A nanobody against a TerB family protein

The target is a tellurite resistance TerB family protein from Hyphomicrobiales, possibly a single domain of it. The site is almost entirely helical, mixing nonpolar residues with charged ones. The binder is a nanobody of 120 residues.

Target sequence: MSALQDGLIWTMVLASAADRDLSPAEVDTMRDLVEHLPVFRGFKADRLPTVTEACATALVADGGLDKVTAFIRKTVPKRFGETAYALACDLIASEGQVRDTEIGVLDLLAELFDIDSLTCAALETAARARYAKP

Starting nanobody: EVQLVESGGGLVQPGGSLRLSCAASGFTISSYFLAWFRQAPGKEREFVAESFVPVYAYYGASVVGRFTMSRDDSKNTVYLQMNSLRAEDTAVYYCAAEYFLNGDDVYDYWGQGTLVTVSS

Computed backbone of the complex, before any changes:
Amino acid sequence: MSALQDGLIWTMVLASAADRDLSPAEVDTMRDLVEHLPVFRGFKADRLPTVTEACATALVADGGLDKVTAFIRKTVPKRFGETAYALACDLIASEGQVRDTEIGVLDLLAELFDIDSLTCAALETAARARYAKP
Amino acid sequence: EVQLVESGGGLVQPGGSLRLSCAASGFTISSYFLAWFRQAPGKEREFVAESFVPVYAYYGASVVGRFTMSRDDSKNTVYLQMNSLRAEDTAVYYCAAEYFLNGDDVYDYWGQGTLVTVSS
Repeated sequence: MSALQDGLIWTMVLASAADRDLSPAEVDTMRDLVEHLPVFRGFKADRLPTVTEACATALVADGGLDKVTAFIRKTVPKRFGETAYALACDLIASEGQVRDTEIGVLDLLAELFDIDSLTCAALETAARARYAKP
Repeated sequence: EVQLVESGGGLVQPGGSLRLSCAASGFTISSYFLAWFRQAPGKEREFVAESFVPVYAYYGASVVGRFTMSRDDSKNTVYLQMNSLRAEDTAVYYCAAEYFLNGDDVYDYWGQGTLVTVSS
């Protein structure tokens, strides 16, 4: 049971639910990522509702954004910062329209993990390409 | 003025259970990572569990599935429920607190510890 995996899940929840509840489509996308990506090997998929609910509960508390950001910083090592950013991009791209709050979360992640603007643009473009609908 | 005080340690048989408490005074735990560590004689201090928000915690590999950490911010207290205890769980258990903006795993406050002995 890796704190890294929980931190990456909190990253995805933050990116998509900072100002609202997760949609069924976002939950499905998150489940697919957790079930198939190598970074989540060994993660018990039935824990996903508990981990996401903990993040959502933290977000609505006083100072919630700062607390969720602190959890992500503590649990996700810097070498996985681009992974965290990419996962956030995947969640955002899977829903189509990008909201202002989602752009703000990407900016926050870039600063948190010291990701340069060229890499950020590349990860955003790749996610849009992968989730492009016919 | 600032204190973390552990309690609930004692002698228990293998397979048994204990519940540890850590009461904080002089600061409010709501903005702190609260962690349990343990140190067995002659060994290095080992991470056991950590919680930042109520109803959620993460664990060291040696205790996952057997130990459950909780925190009650309204009582300024954290707990460690230890089930299926083994001889290798024998240690002094410490409560520690780190202000959430530090993020460097350097804990600002430490308790004195409570001894847990698992022996037949």

Every structure and binding verdict here comes from computation, with no experiment behind it. Numbering runs sequentially along each chain rather than following an antibody scheme, and all swaps are in the binder.

At the outset, the binder's F33 in CDR1 lies against target A70, F71 and K74. In CDR2, its Y56 and Y58 cover a patch including target D6, W10 and F71, while F100 in CDR3 rests on target D66, K67 and A70. The binder's E50, E98 and D105 form salt bridges with target K74. This design is our initial running best.

We begin with F52L in CDR2 and G103I in CDR3, and predicted binding is improved. Leucine packs on target K67 as phenylalanine did, while position 103 only grazes target R73 before and after. Binder D105 loses its salt bridge to target K74. The smaller leucine may fit more comfortably, but the contacts offer no clear explanation. Both swaps enter the running best.

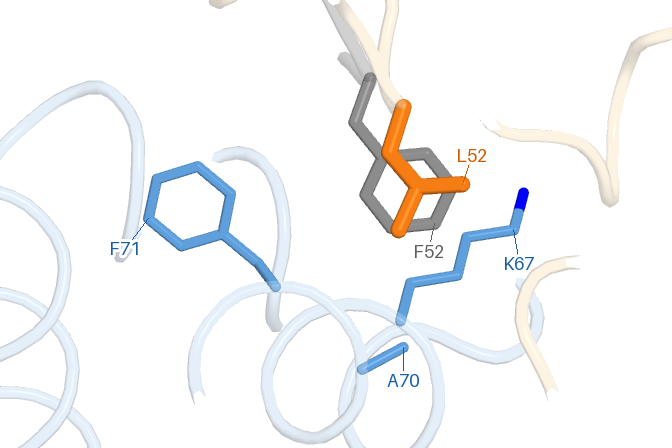
F52L near target K67, A70 and F71, with the old side chain gray, the new one orange and target residues blue. Throughout, dashed lines are the polar contacts of just the one model drawn; the discussion ignores those that don't recur across predictions.

F33P with Y58R is predicted to destabilize the complex severely. The old rings, in CDR1 and CDR2, both lay against target F71. Proline restricts the backbone and arginine brings charge to a largely nonpolar patch, so either could be responsible. The variant has no reliable pose to inspect, and we set it aside.

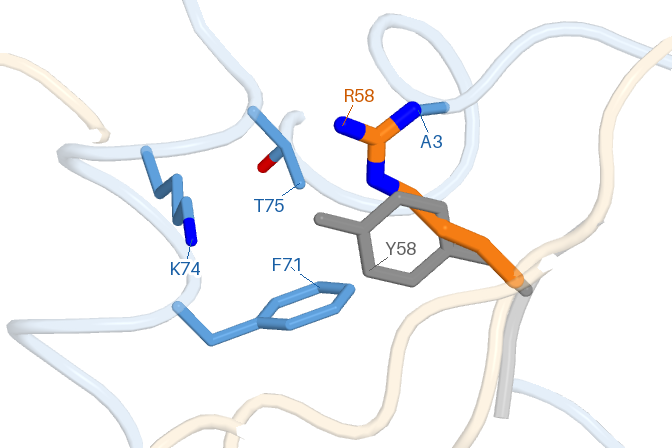
Y58R, laid onto the earlier design's pose, near target A3, F71, K74 and T75.

With S30T in CDR1 and I103F in CDR3, predicted binding is essentially unchanged. Position 30 keeps its hydrogen bond to target K67, as makes sense for a bond made through the backbone. Phenylalanine rests on target R73, which isoleucine only brushed, yet the design shows no net gain. Neither swap is kept.

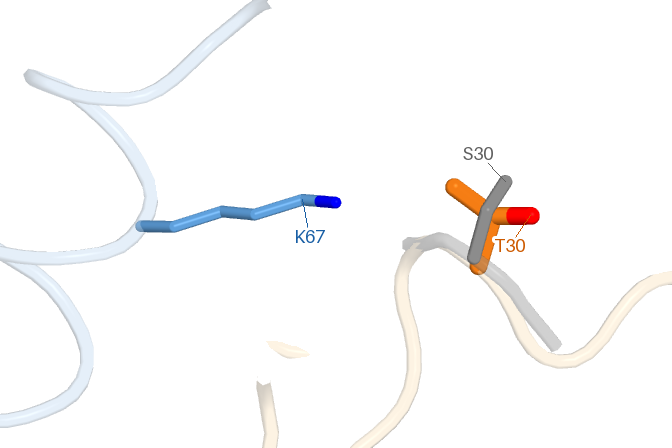
S30T beside target K67.

The design carrying L52M and D105E is expected to be a weaker binder. Methionine still lies on target K67, the longer glutamate reaches target K74 without forming a salt bridge, and binder I103 gains a backbone hydrogen bond to target R73. Those added contacts leave the decline unexplained. The running best stays.

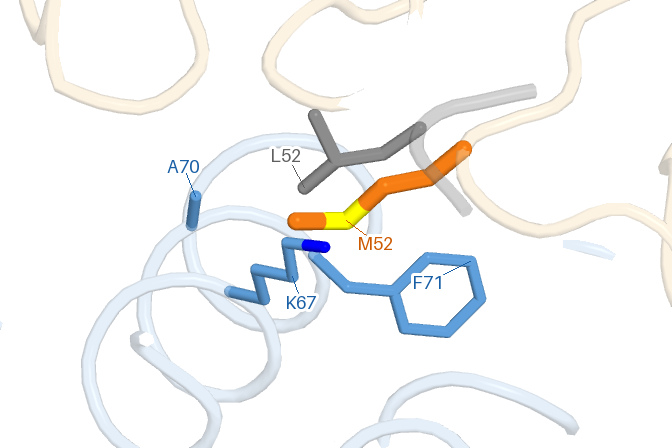
L52M near target K67, A70 and F71.

Y58T together with E98W reduces predicted binding. Threonine holds on to target F71 but no longer reaches A3 or T75. In CDR3, tryptophan packs on target K74 where glutamate made a salt bridge. Binder V55 and Y56 also lose some packing. A smaller footprint and a missing charge pair are both plausible costs, and we keep neither swap.

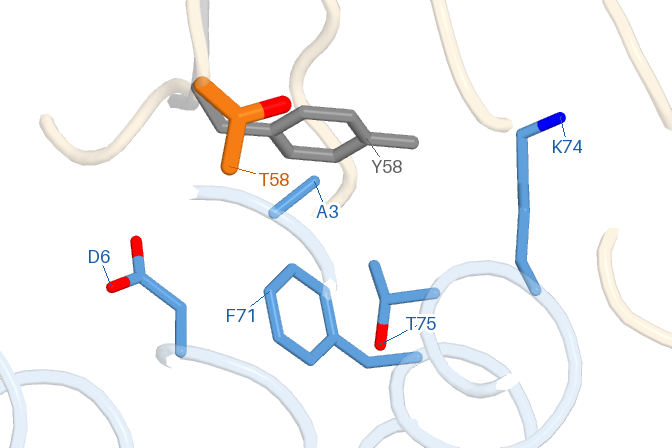
Y58T near target A3, D6, F71, K74 and T75.

V53I and Y58R, both in CDR2, are predicted to be very harmful as a pair. Isoleucine retains target A58 and trades K67 for W10, which binder Y56 stops touching. Arginine merely skims target A3 and K74, giving up the tyrosine's packing on F71 and T75. A positive charge near that lysine seems a poor substitute for a ring, though the swaps are not tested separately. The design is dropped.

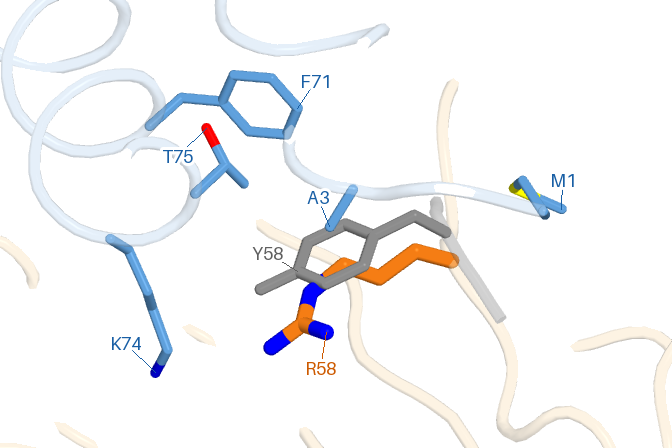
Y58R near target A3, F71, K74 and T75.

Next come F33I and L52N, and predicted binding is sharply reduced. F33 offered a flat face to target A70, F71 and K74, and L52 lay along target K67. Lysine has a long hydrocarbon stem, which a polar asparagine would probably cover less well. With no trustworthy pose, that remains an inference, and the running best stands.

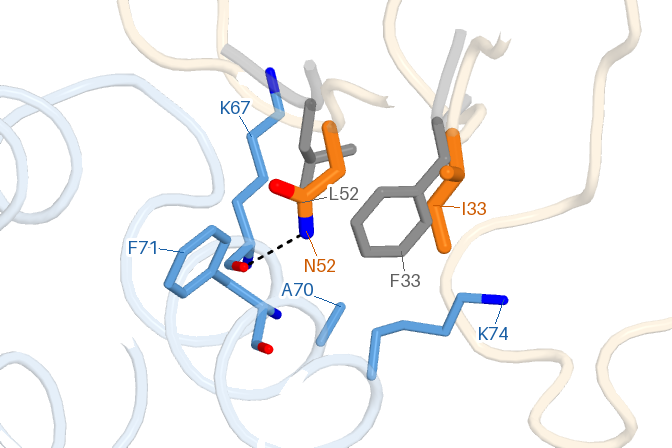
F33I and L52N near target K67, A70, F71 and K74.

The CDR3 pair F100L and Y107I is predicted to be harmless, with no real benefit either. Leucine keeps target D66 and A70 but lets go of K67, and neighboring binder L101 picks up D66. Isoleucine cannot make the tyrosine's hydrogen bond to target K74. So that bond and the ring at 100 appear dispensable in this combination. Neither swap is adopted.

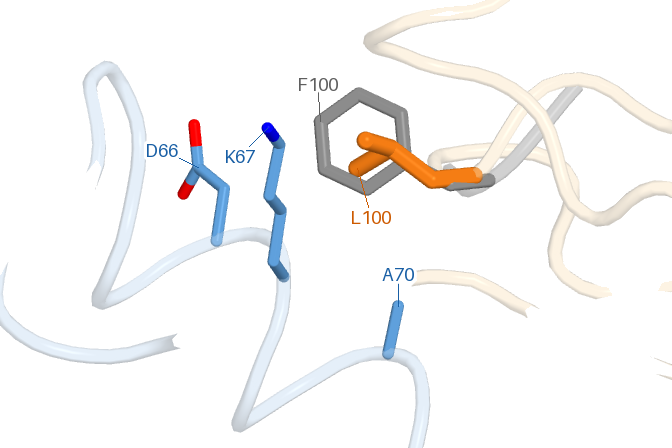
F100L near target D66, K67 and A70.

F33W with L52Y is expected to give a much weaker binder. Tryptophan keeps target F71 and K74 but loses A70, and tyrosine sits on target F71 instead of K67. Around them, CDR2 changes partners: the hydrogen bond from binder Y56 moves from target D6 to W10, and binder V53 and V55 leave target A58 and T57. The extra bulk may push the loop out of register. We discard the pair.

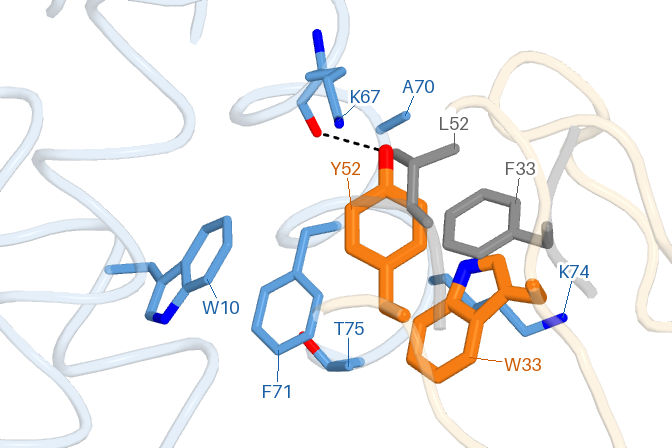
F33W and L52Y near target W10, K67, A70, F71 and K74.

V53I with F100I is predicted to stabilize the complex. Where valine touched target A58 and K67, isoleucine at 53 covers W10, A54 and A58, a nonpolar surface that suits it. Isoleucine at 100 preserves the packing on target D66, K67 and A70 and adds a backbone hydrogen bond to R73. Binder L101 gains target D66, while binder Y56 loses W10. Both swaps join the running best, and the earlier setback with V53I now looks more attributable to its partner, Y58R.

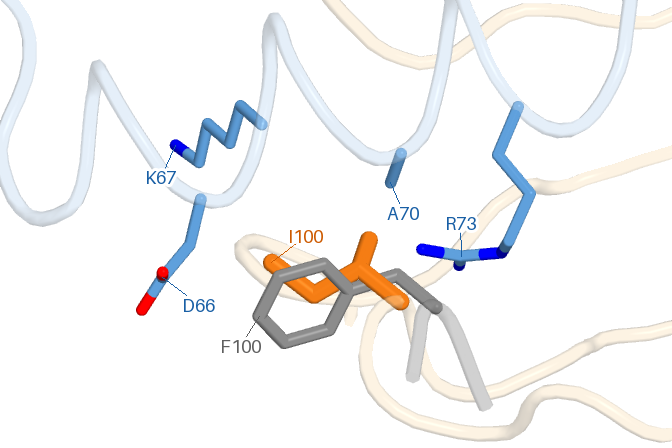
F100I near target D66, K67, A70 and R73.

With L52I and I100F, predicted binding is reduced. Position 52 still packs on target K67, although isoleucine branches closer to the backbone and may sit differently. The restored phenylalanine covers the same target residues as I100 but lacks the backbone hydrogen bond to R73. Either change could account for the decline, and the running best keeps L52 and I100.

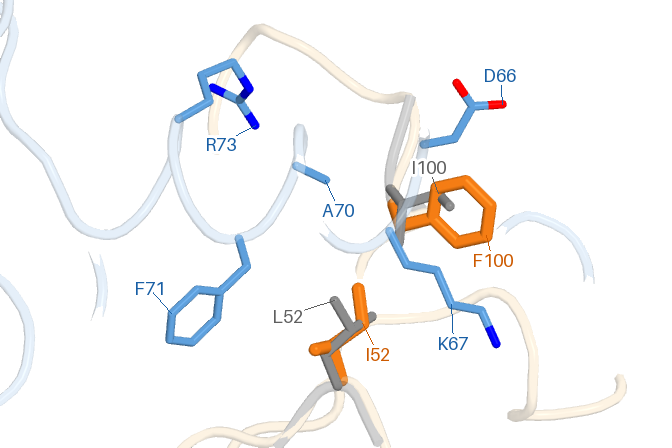
I100F and L52I near target D66, K67, A70, F71 and R73.

Y58R and Y59N, adjacent in CDR2, are predicted to destabilize the complex greatly. Position 59 has no lasting target contact in either form, while arginine retains only target A3. The disturbance spreads: binder F33 leaves target F71, binder E50 loses its salt bridge to K74, and binder L52 shifts from K67 to F71. Y58R has now fared badly with three different partners, which points to the arginine. We leave it behind.

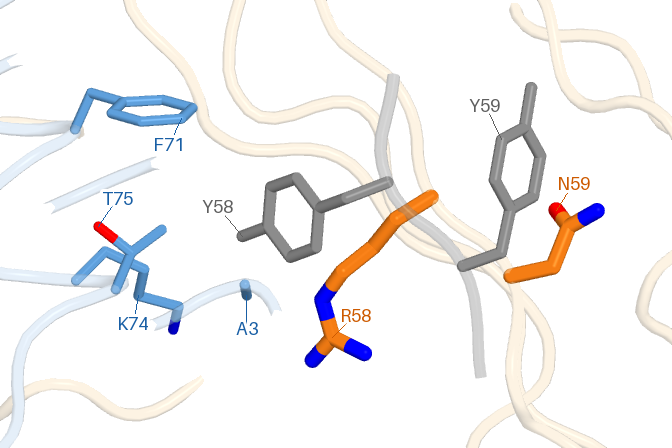
Y58R and Y59N near target A3, F71, K74 and T75.

Y56F in CDR2 with Y107G in CDR3 is predicted to be harmful. Without its hydroxyl, the ring at 56 cannot hydrogen bond to target D6, and it leaves A54 and F71 for V51. Glycine forfeits the hydrogen bond to target K74. Binder Y58 takes over the bond to D6, but binder S30 and E50 lose their polar links to K67 and K74. Since losing Y107 was tolerated earlier, the missing hydroxyl at 56 is a reasonable suspect, though glycine may also loosen CDR3. The running best is retained.

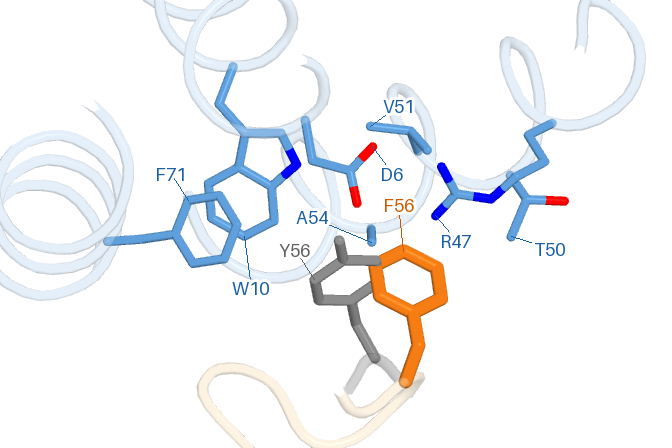
Y56F near target D6, W10, V51, A54 and F71.

For L52W with Y56S, predicted binding is drastically reduced. A very large ring replaces the leucine on target K67, and serine is probably too short to span target D6, A54 and F71 as tyrosine did. Crowding at one position and a gap at the other would make sense, but no dependable pose emerges to confirm this. Neither swap survives.

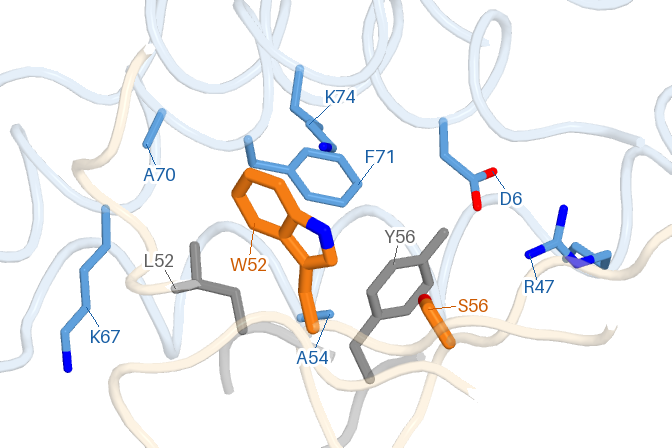
Y56S and L52W near target D6, A54, K67 and F71.

V55G in CDR2 with D105G in CDR3 is expected to make a stronger binder. Valine's packing on target A54 and T57 disappears, and position 105 has no stable contact before or after. Elsewhere, binder L52 adds target F71, binder Y56 regains W10, and binder I103 reaches K74. Y56 stops packing on target D6 while keeping its hydrogen bond, and binder Y58 releases T75. The flexibility of glycine may let the loops settle better, though we cannot credit either swap alone. Both go into the running best.

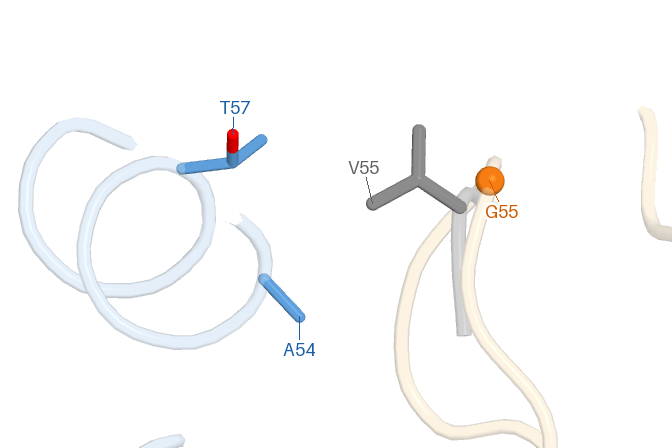
V55G beside target A54 and T57.

L52G and Y58N together are predicted to be highly harmful. Leucine was covering target K67 and F71, and tyrosine A3 and F71, so this pair strips away nonpolar surface that faced the same target ring. That is a likely cause, although the variant cannot be placed with confidence. The running best holds.

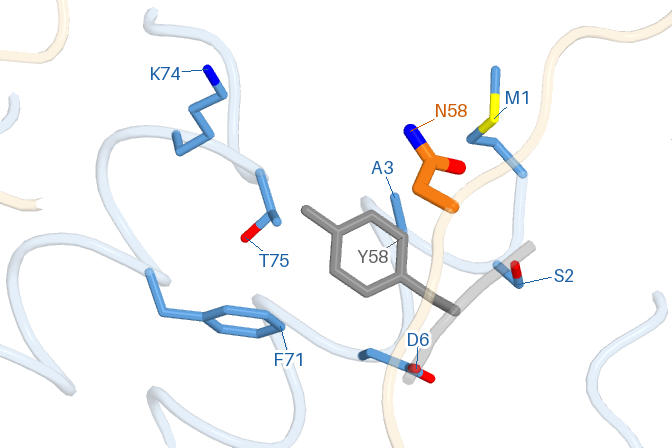
Y58N near target A3, D6, F71 and K74.

With E50R and I53S in CDR2, predicted binding is greatly reduced. Glutamate paired with target K74, which arginine would be expected to repel. Isoleucine covered target A54, T57 and A58, and serine offers little to pack there. The pose is too uncertain to separate these effects, and the design is set aside.

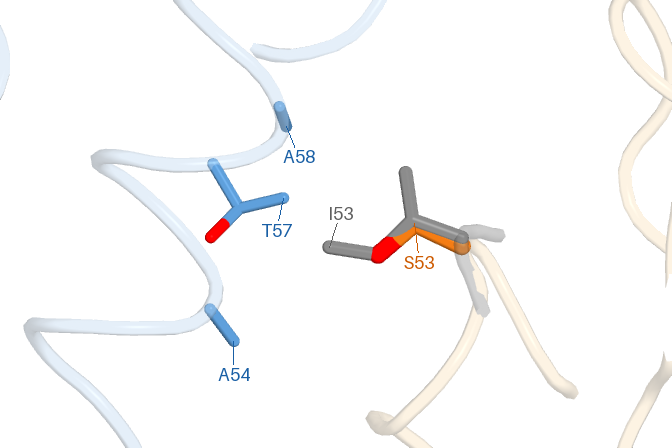
I53S near target A54, T57 and A58.

Y58S with Y107W is predicted to destabilize the complex substantially. Serine removes the ring that lay on target A3 and F71, and tryptophan removes the hydroxyl available to target K74 while adding bulk. No credible pose results. The earlier replacements of Y58 make serine the likelier cause, and the running best is unchanged.

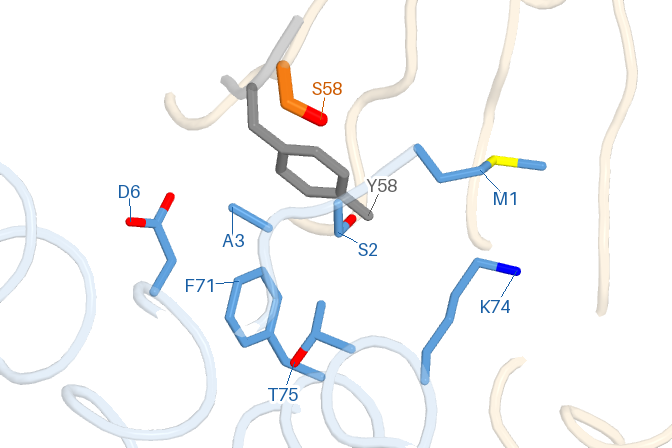
Y58S near target A3, D6, F71 and K74.

The best design overall is therefore the one reached with V55G and D105G, which also carries F52L, G103I, V53I and F100I. Its predicted binding is greatly improved over the start, and its interface is modelled with confidence.

Final nanobody: EVQLVESGGGLVQPGGSLRLSCAASGFTISSYFLAWFRQAPGKEREFVAESLIPGYAYYGASVVGRFTMSRDDSKNTVYLQMNSLRAEDTAVYYCAAEYILNIDGVYDYWGQGTLVTVSS

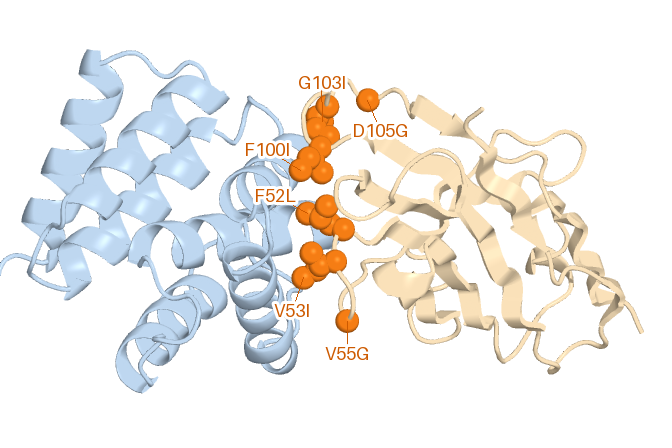
The whole final complex, with the target pale blue, the binder pale orange and side chains that differ from the start shown as orange spheres.

So what does this target want? Because swaps came in pairs, the lessons for single positions are inferences. The predictions favor a nonpolar core around target F71, supplied by the binder's F33, L52, Y56 and Y58. Every design replacing F33, Y56 or Y58 fared worse, and the tyrosine at 56 also provides a hydroxyl for target D6. At 52 they favor leucine, with no smaller, larger, polar or similarly sized replacement appearing in an improved design.

Around that core, the predictions favor isoleucine at binder position 53 against target A54, T57 and A58, and isoleucine at 100 against D66, K67 and A70. They favor keeping the binder's acidic E50 and E98 paired with target K74, and its backbone at 30 bonded to K67. Glycine at binder positions 55 and 105 is favored as a pair, while 103 accepts isoleucine or phenylalanine. The changes to avoid, by these predictions, are arginine or a small polar residue at 58, extra bulk at 33 and 52, and the loss of negative charge facing target K74 at 50 or 98.